# Editing a minibinder against prefoldin subunit beta

The starting design is a 65-residue minibinder that lies against a helical surface of prefoldin subunit beta from a Candidatus Woesearchaeota archaeon. All structures and binding changes described here come from a computer model's assessment of predicted interfaces, and none is measured.

Target sequence: MTKEAEIQEKIMQMQSLQQRLQVFAAQKQQFQLQQIEIENALKEVSKTKKPVYSLVGEIMIEKTVSSIKKDLEIKKKEIDIKVKNIEIQEKKTRKSADELQKEVTKVLK

Starting design: MMEELIEEIMRLARRLHNRYNVEAMVEGPDTIYVYLDGVTFEADDEEEMREYLEILRELEEVARQ

This is the structural model for those sequences.
Amino acid sequence: MTKEAEIQEKIMQMQSLQQRLQVFAAQKQQFQLQQIEIENALKEVSKTKKPVYSLVGEIMIEKTVSSIKKDLEIKKKEIDIKVKNIEIQEKKTRKSADELQKEVTKVLK
Amino acid sequence: MMEELIEEIMRLARRLHNRYNVEAMVEGPDTIYVYLDGVTFEADDEEEMREYLEILRELEEVARQ
């Protein structure tokens, strides 16, 4: 394999890693929007001590602030964990891309 | 030790599959892929595998709440 062919493969790999980073960023942004929505809902629920109601079919079901708050806190924990997972992969992928960039720069001197 | 980490990740992924759509797949002696929420993540050393094991254990703890 020629030196020029090796450099082209590394550039293509680097581009692939950058595309993966774009996918991770988009997925992370989606989860982060959910985090904001959950935090806003928790703030609104904290302003009231009165029960809330949900409509299931034609029946109104009373739900306590405590029950809704618990559900939101569980969902927040799930989303936080999913963001943490994406950040781990972002870190690994950036490290690989940086290493490839250094290899290409070194050869082009 | 890496084999033990892989086995534990596989076990947890099977337990969490129905609730969180988690899957794990082994490639060769030292690489595991973990699928969570439509994104596949790769781990190919012990440090990364321990990080994923922690993630799955945290999800398992939330699932019990």
């Amino acid at each position: 394999m020629t030196k020029e062919a090796e450099i082209q493969e590394k550039i293509m790999q680097m581009q692939s890693l950058q595309q993966r980073l774009q996918v991770f960023a988009a997925q992370k942004q989606q989860f982060q929007l959910q985090q904001i929505e959950i935090e806003n809902a928790l703030k609104e629920v904290s302003k009231t001590k009165k029960p809330v109601y949900s409509l299931v079919g034609e029946i109104m079901i009373e739900k306590t602030v405590s029950s809704i708050k618990k559900d939101l806190e569980i969902k927040k924990k799930e989303i936080d964990i999913k963001v943490k997972n994406i950040e781990i992969q972002e870190k690994k992928t950036r490290k690989s891309a940086d290493e490839l960039q250094k290899e290409v720069t070194k050869v082009l001197k | 030790m890496m084999e033990e980490l892989i086995e534990e990740i596989m076990r947890l992924a099977r337990r969490l599959h129905n609730r969180y759509n988690v899957e794990a797949m082994v490639e060769g002696p030292d690489t595991i892929y973990v699928y969570l929420d439509g994104v596949t993540f790769e781990a190919d050393d012990e440090e990364e595998m321990r990080e994923y094991l922690e993630i799955l254990r945290e999800l398992e703890e939330v699932a019990r709440q």

The binder's helix 2 runs along the target from Lys92 to Lys77, with binder Ile55 resting among target Ile81, Lys84, Asn85 and Ile88. From helix 1, Arg19 and Tyr20 engage target Glu78. Strand 3 places Val39 and Phe41 against target Phe24, while the loop residue Asp37 pairs with target Lys82.

Each mutant is built from, and compared with, the best design so far, called the parent.

## The helices and strand 3

Q: What happens with R19M/Y20I in helix 1 together with I55L in helix 2?

A: The mutant is predicted to bind far more weakly, and the model cannot place it reliably. Methionine and isoleucine cannot supply the salt bridge and hydrogen bond that Arg19 and Tyr20 make with target Glu78. That is a plausible cause, though reshaping position 55 may contribute.

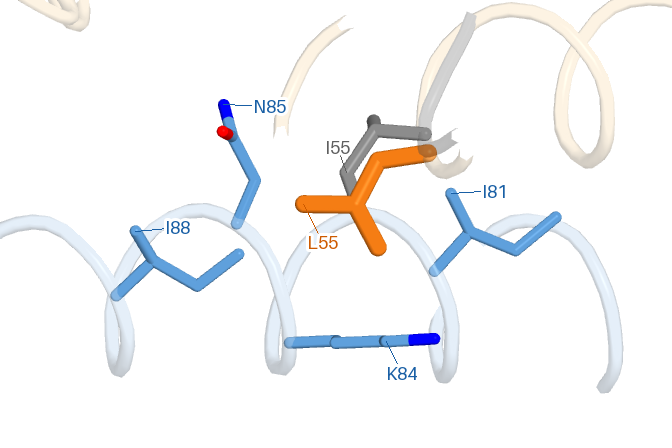
I55L is overlaid on the parent's pose beside target Ile81, Lys84, Asn85 and Ile88, with the old side chain gray, the new one orange and target residues blue. Here and below, any dashes link polar atoms that lie close in one sampled model; the discussion ignores those that don't recur across predictions.

Q: How does E51Q, in helix 2, fare?

A: Predicted binding is about the same, so the parent stays. Binder Glu51 lies against target Ile88, and glutamine only grazes it. Neither the charge nor that contact seems important.

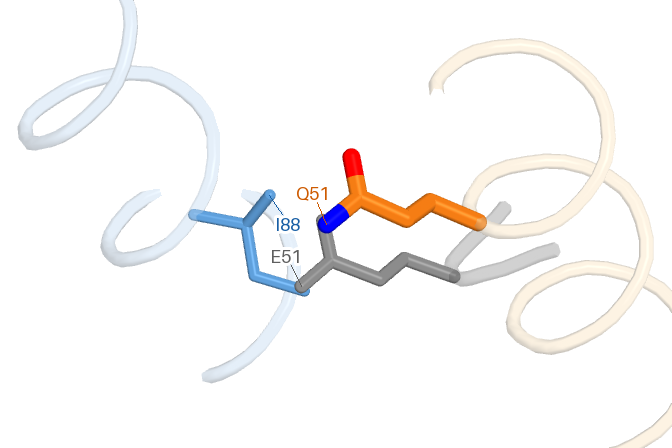
E51Q is shown beside target Ile88.

Q: What about F41Q in strand 3 with R64A in helix 2?

A: No real change is expected, and the edits are dropped. Gln41 gives up the ring's contact with target Phe24, stays against target Asn85 and Gln89, and adds a hydrogen bond to Asn85. Binder Val39 gains target Ile86, while position 64 has no lasting contact either way. An aromatic ring at 41 appears dispensable.

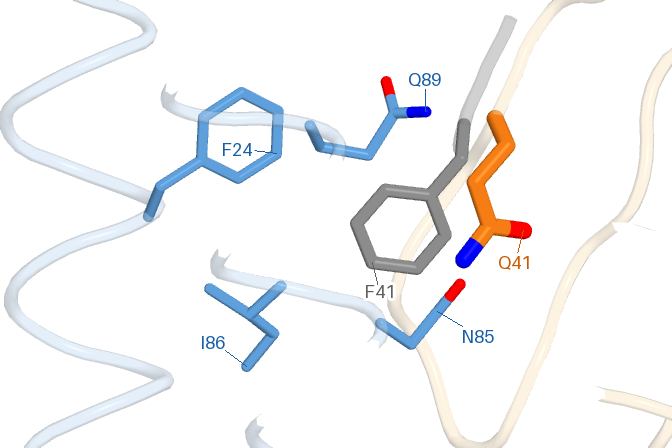
F41Q is shown with target Phe24, Asn85, Ile86 and Gln89.

Q: And F41N/A43L in strand 3, combined with E58Q in helix 2?

A: This mutant is predicted to bind more tightly and becomes the parent. Asn41 trades the ring's packing for a hydrogen bond to target Asn85, which also gains hydrogen bonds from binder Tyr52 and the Leu36 backbone. Leu43 loses alanine's faint touch on target Lys92. Gln58 stays on target Ile81 but loses the salt bridge to target Lys84, and binder Arg19 and Glu54 lose their bridges too. Better pairing around Asn85 may outweigh these losses, but no single edit can be credited.

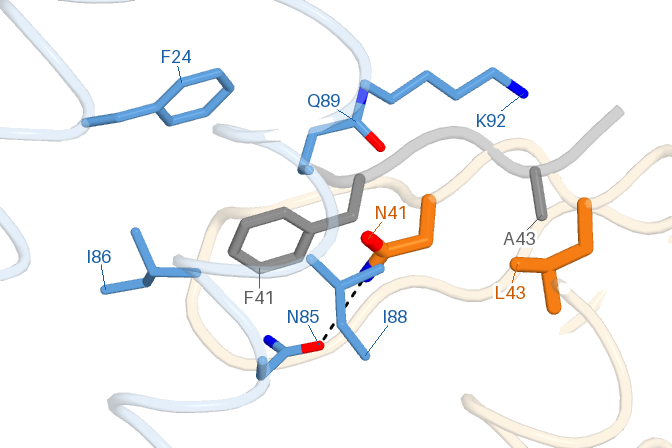
F41N and A43L are shown with target Phe24, Asn85, Gln89 and Lys92.

## The loops and helical contacts

Q: What follows from D37P in the loop plus E48Y/E51D in helix 2?

A: They are predicted to impair binding severely. Pro37 loses aspartate's salt bridge to target Lys82 and its contact with target Phe31. Tyr48 lies against target Ile88 and Lys92 but cannot form the salt bridge to Lys92, and Asp51 loses one to target Lys91. Stripping acidic partners from these lysines probably matters, and proline may also distort the loop.

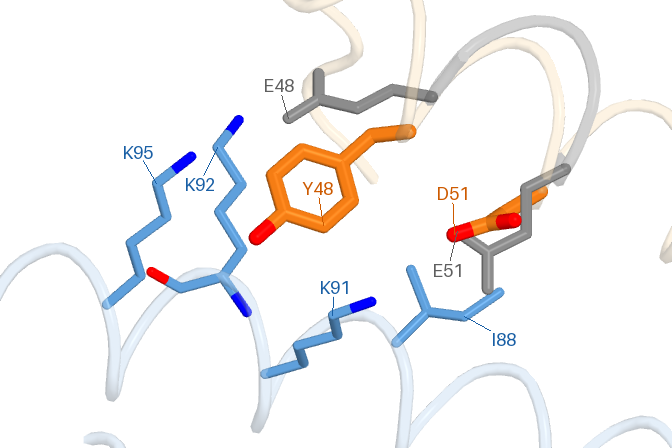
E48Y and E51D are shown with target Ile88, Lys91 and Lys92.

Q: What does Y20F in helix 1 do alongside Q65D at the binder's C-terminus?

A: The pair is expected to hurt badly. Asp65 keeps target Ile74 and gains a salt bridge to target Lys77. Phe20 still touches target Glu78 but lacks the hydroxyl that hydrogen-bonds to it, and binder Val62 loses Glu78 as well. The missing hydroxyl is the likelier culprit, although it is not tested alone.

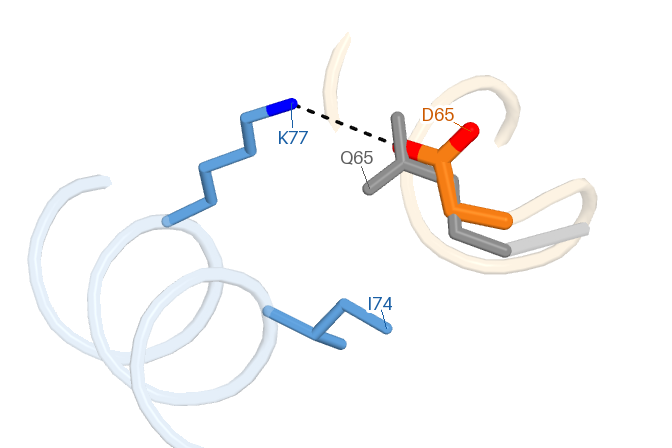
Q65D is shown with target Ile74 and Lys77.

## Strand 3 and the middle of the interface

Q: What if N41E is made alone in strand 3?

A: It is predicted to improve binding and is carried forward. Binder Asn41 hydrogen-bonds to target Asn85, whereas the longer, negative glutamate forms a salt bridge with target Arg20 and rests on target Gln89. The backbone of binder Thr40 also bonds to that arginine, and binder Arg19 regains target Glu78. The gain belongs to this edit and probably reflects charge pairing.

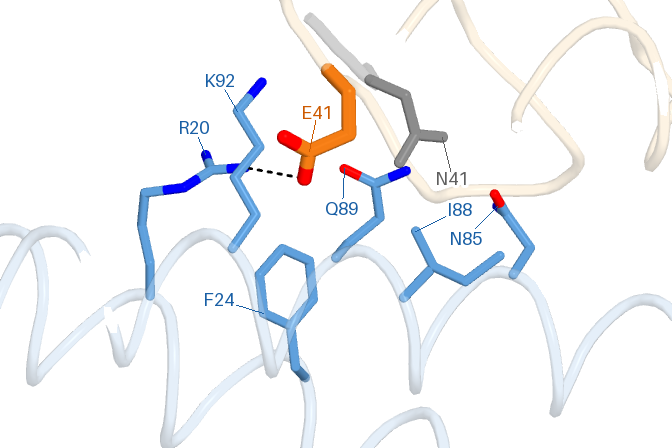
N41E is shown with target Arg20, Asn85, Gln89 and Lys92.

Q: How does V39A in strand 3 fare with I55M in helix 2?

A: Predicted binding is much weaker. Ala39 leaves target Ile86 for target Gln27 and Phe31. Met55 keeps target Ile81 and Asn85 but loses Lys84 and Ile88. Binder Thr40 and Glu41 both let go of target Arg20, suggesting that replacing these branched side chains shifts how the strand sits.

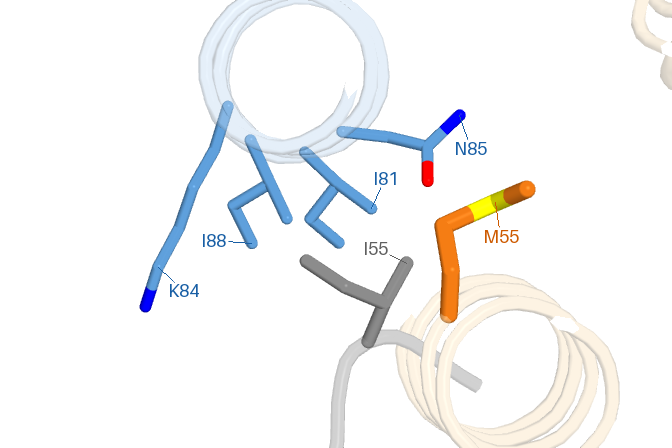
I55M is shown with target Ile81, Lys84, Asn85 and Ile88.

Q: What about T40E in strand 3 with E48D in helix 2?

A: Together they are expected to help, and this mutant becomes the parent. Glu40 keeps threonine's backbone hydrogen bond to target Arg20, and the shorter Asp48 keeps glutamate's packing and salt bridge with target Lys92. These unchanged contacts do not explain the gain, though extra negative charge may suit this basic surface.

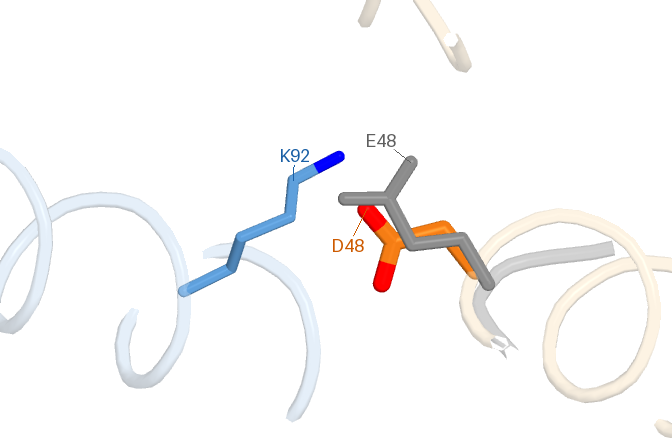
E48D is shown with target Lys92.

Q: What comes of L36T/V39H/I55H, spanning strands 2 and 3 and helix 2?

A: They are predicted to impair binding greatly. Thr36 only brushes target Asn85, where leucine sits snugly. His39 exchanges target Phe24 and Ile86 for Val23, and His55 loses target Lys84 and Ile88. Binder Glu41 also loses its bridge to target Arg20. Polar side chains seem poor substitutes for this aliphatic set.

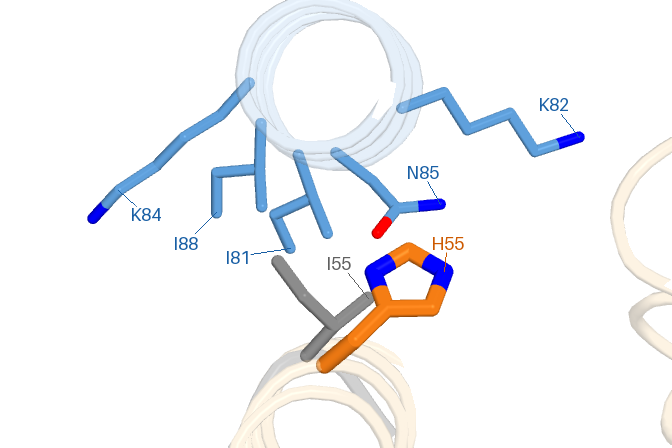
I55H is shown with target Ile81, Lys84, Asn85 and Ile88.

## Helix 1 and the packing around target Glu78 and Ile81

Q: How does R19Y in helix 1 do with E40P in strand 3?

A: The mutant is predicted to bind more weakly. Tyr19 has no lasting contact in place of arginine's salt bridge to target Glu78, and binder Tyr20 loses its hydrogen bond there. Pro40 preserves the backbone bond to target Arg20, but binder Gly38 loses its bond to target Gln27. Either a looser hold on Glu78 or a strained strand could be responsible.

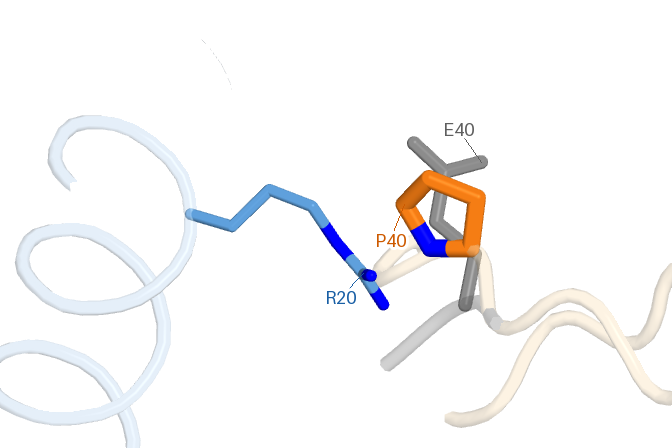
E40P is shown with target Arg20.

Q: What happens when Y20M in helix 1 joins L59W in helix 2?

A: A large loss of binding is predicted. Met20 cannot reproduce tyrosine's hydrogen bond and hardly reaches target Glu78, while binder Arg19 loses its bridge there. Trp59 spreads beyond leucine's contact with target Ile81 onto Glu78 and Lys82, so touching more of the target is no guarantee of improvement.

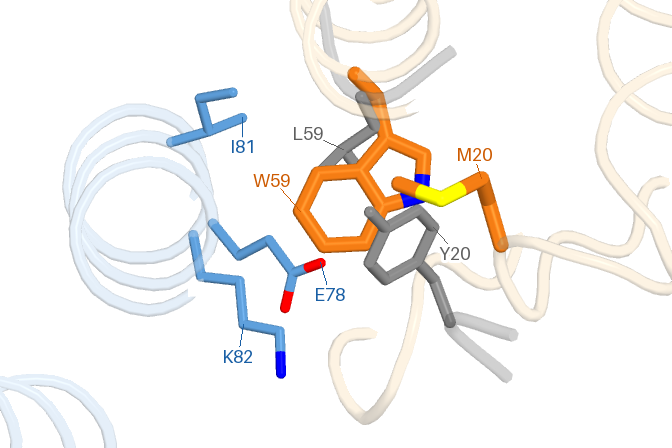
Y20M and L59W are shown with target Glu78, Ile81 and Lys82.

Q: And if the combination is Y20M/L59V?

A: This too is expected to hurt, though less. Met20 lies against target Glu78 without a hydrogen bond. Val59 keeps target Ile81, but binder Ile55 slips off target Ile81 and Lys84. Only position 59 differs from the previous mutant, so beside Met20 tryptophan costs more than valine, perhaps through crowding.

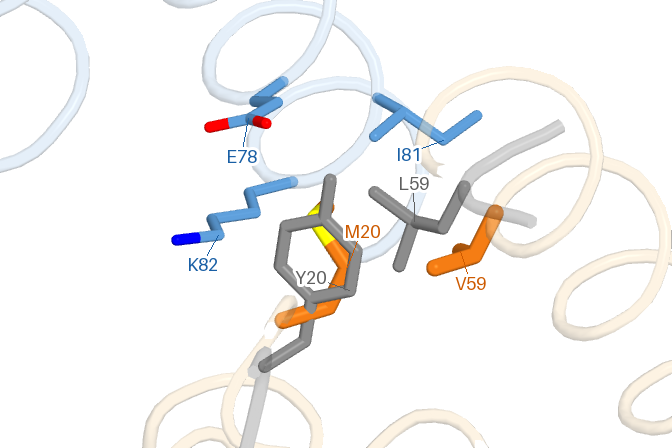
Y20M and L59V are shown with target Glu78, Ile81 and Lys82.

## Strand 2 and the helices

Q: What is the effect of L36Y in strand 2 with D48N/L59I in helix 2?

A: The mutant is predicted to bind far more weakly, with no trustworthy docking position. Tyrosine adds bulk where binder Leu36 meets target Asn85, asparagine removes the charge facing target Lys92, and isoleucine reshapes the side chain on target Ile81. Their effects cannot be separated.

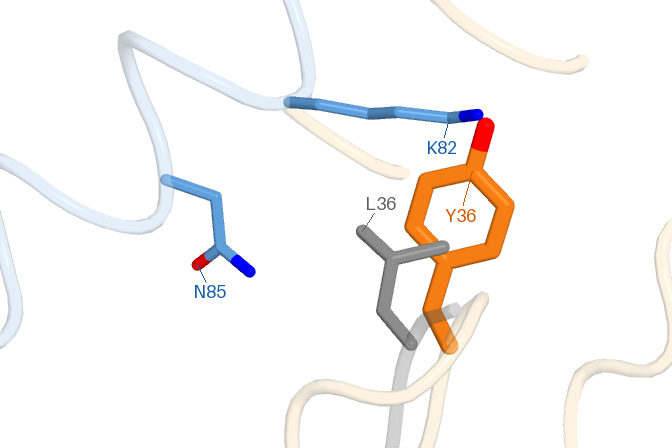
L36Y is shown with target Lys82 and Asn85.

Q: What does I55V do alone in helix 2?

A: Predicted binding hardly changes, and the parent stays. Valine keeps target Asn85 but loses target Ile81, Lys84 and Ile88. Those contacts therefore seem dispensable, which cautions against blaming the earlier methionine and histidine results on lost packing at 55.

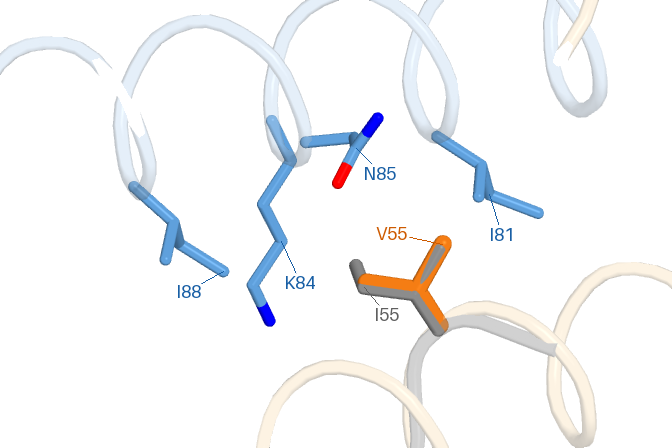
I55V is shown with target Ile81, Lys84, Asn85 and Ile88.

Q: How does E51Q fare in helix 2 of the current parent?

A: Again no difference is expected, and it is not kept. Both glutamate and glutamine merely skim target Ile88.

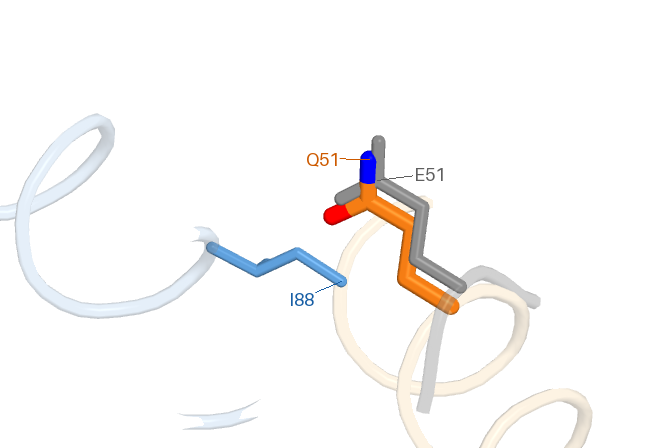
E51Q is shown next to target Ile88.

Q: What about Y35N in strand 2?

A: It is predicted to leave binding much as it is, so the parent stands. Neither the ring nor the small amide holds a contact with the target.

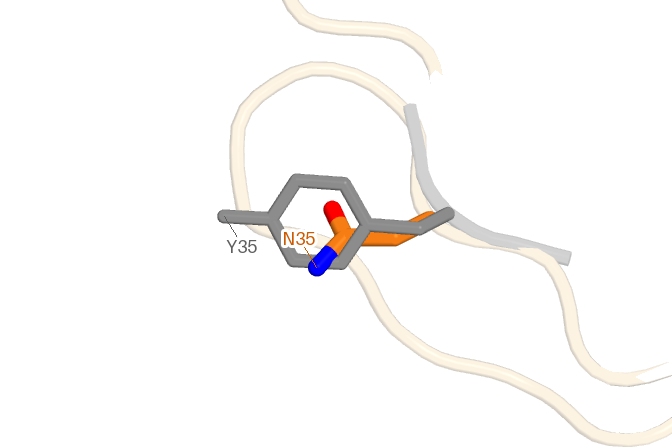
Y35N is shown with no target residue close enough to draw.

Q: And M2I in helix 1?

A: It is expected to be neutral and is not adopted. Both hydrophobic side chains sit away from the target.

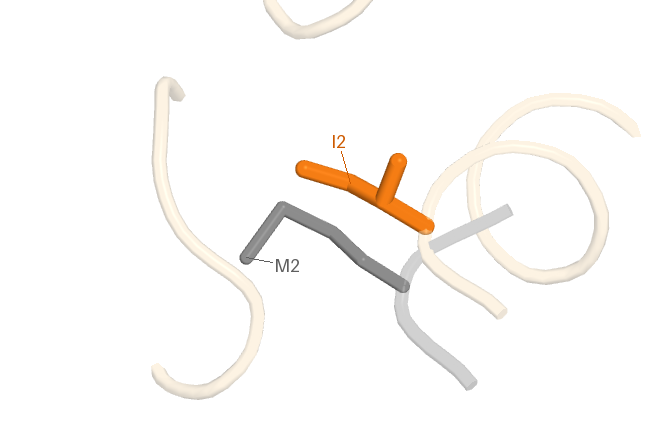
M2I is shown with no target residue near enough to appear.

## What the target wants

The best design carries T40E/F41E/A43L/E48D/E58Q. It has a confidently modelled interface and is predicted to bind far more tightly than the start.

Final design: MMEELIEEIMRLARRLHNRYNVEAMVEGPDTIYVYLDGVEEELDDEEDMREYLEILRQLEEVARQ

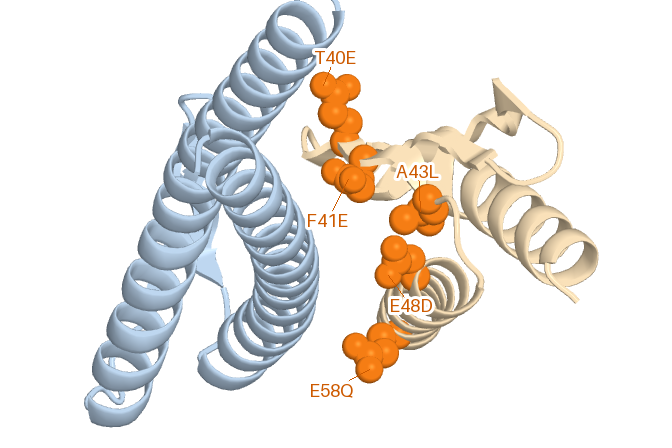
The final complex has the target in pale blue, the binder in pale orange and the side chains changed from the start as orange spheres.

The predictions favor acidic side chains facing the target's basic residues. Binder Glu41 has the most direct support, and in the final design it bridges both target Arg20 and Lys92. Binder Asp48 also pairs with Lys92, and Asp37 with target Lys82. Backbone hydrogen bonds from binder positions 38, 40 and 42 hold target Gln27, Arg20 and Lys92, respectively.

Target Glu78 appears to want binder Arg19 and the hydroxyl of Tyr20. Every mutant replacing either is predicted to bind more weakly, although each carries other edits.

Between these polar anchors, the predictions favor modest aliphatic side chains: binder Leu36 on target Asn85, Val39 on target Phe24 and Ile86, isoleucine or valine at 55 on target Asn85, and Leu59 on target Ile81. The combinations they disfavor put bulky rings or polar groups at these positions, or proline at 37 or 40. Binder positions 2, 35 and 51 tolerate the edits tried but offer no predicted gain.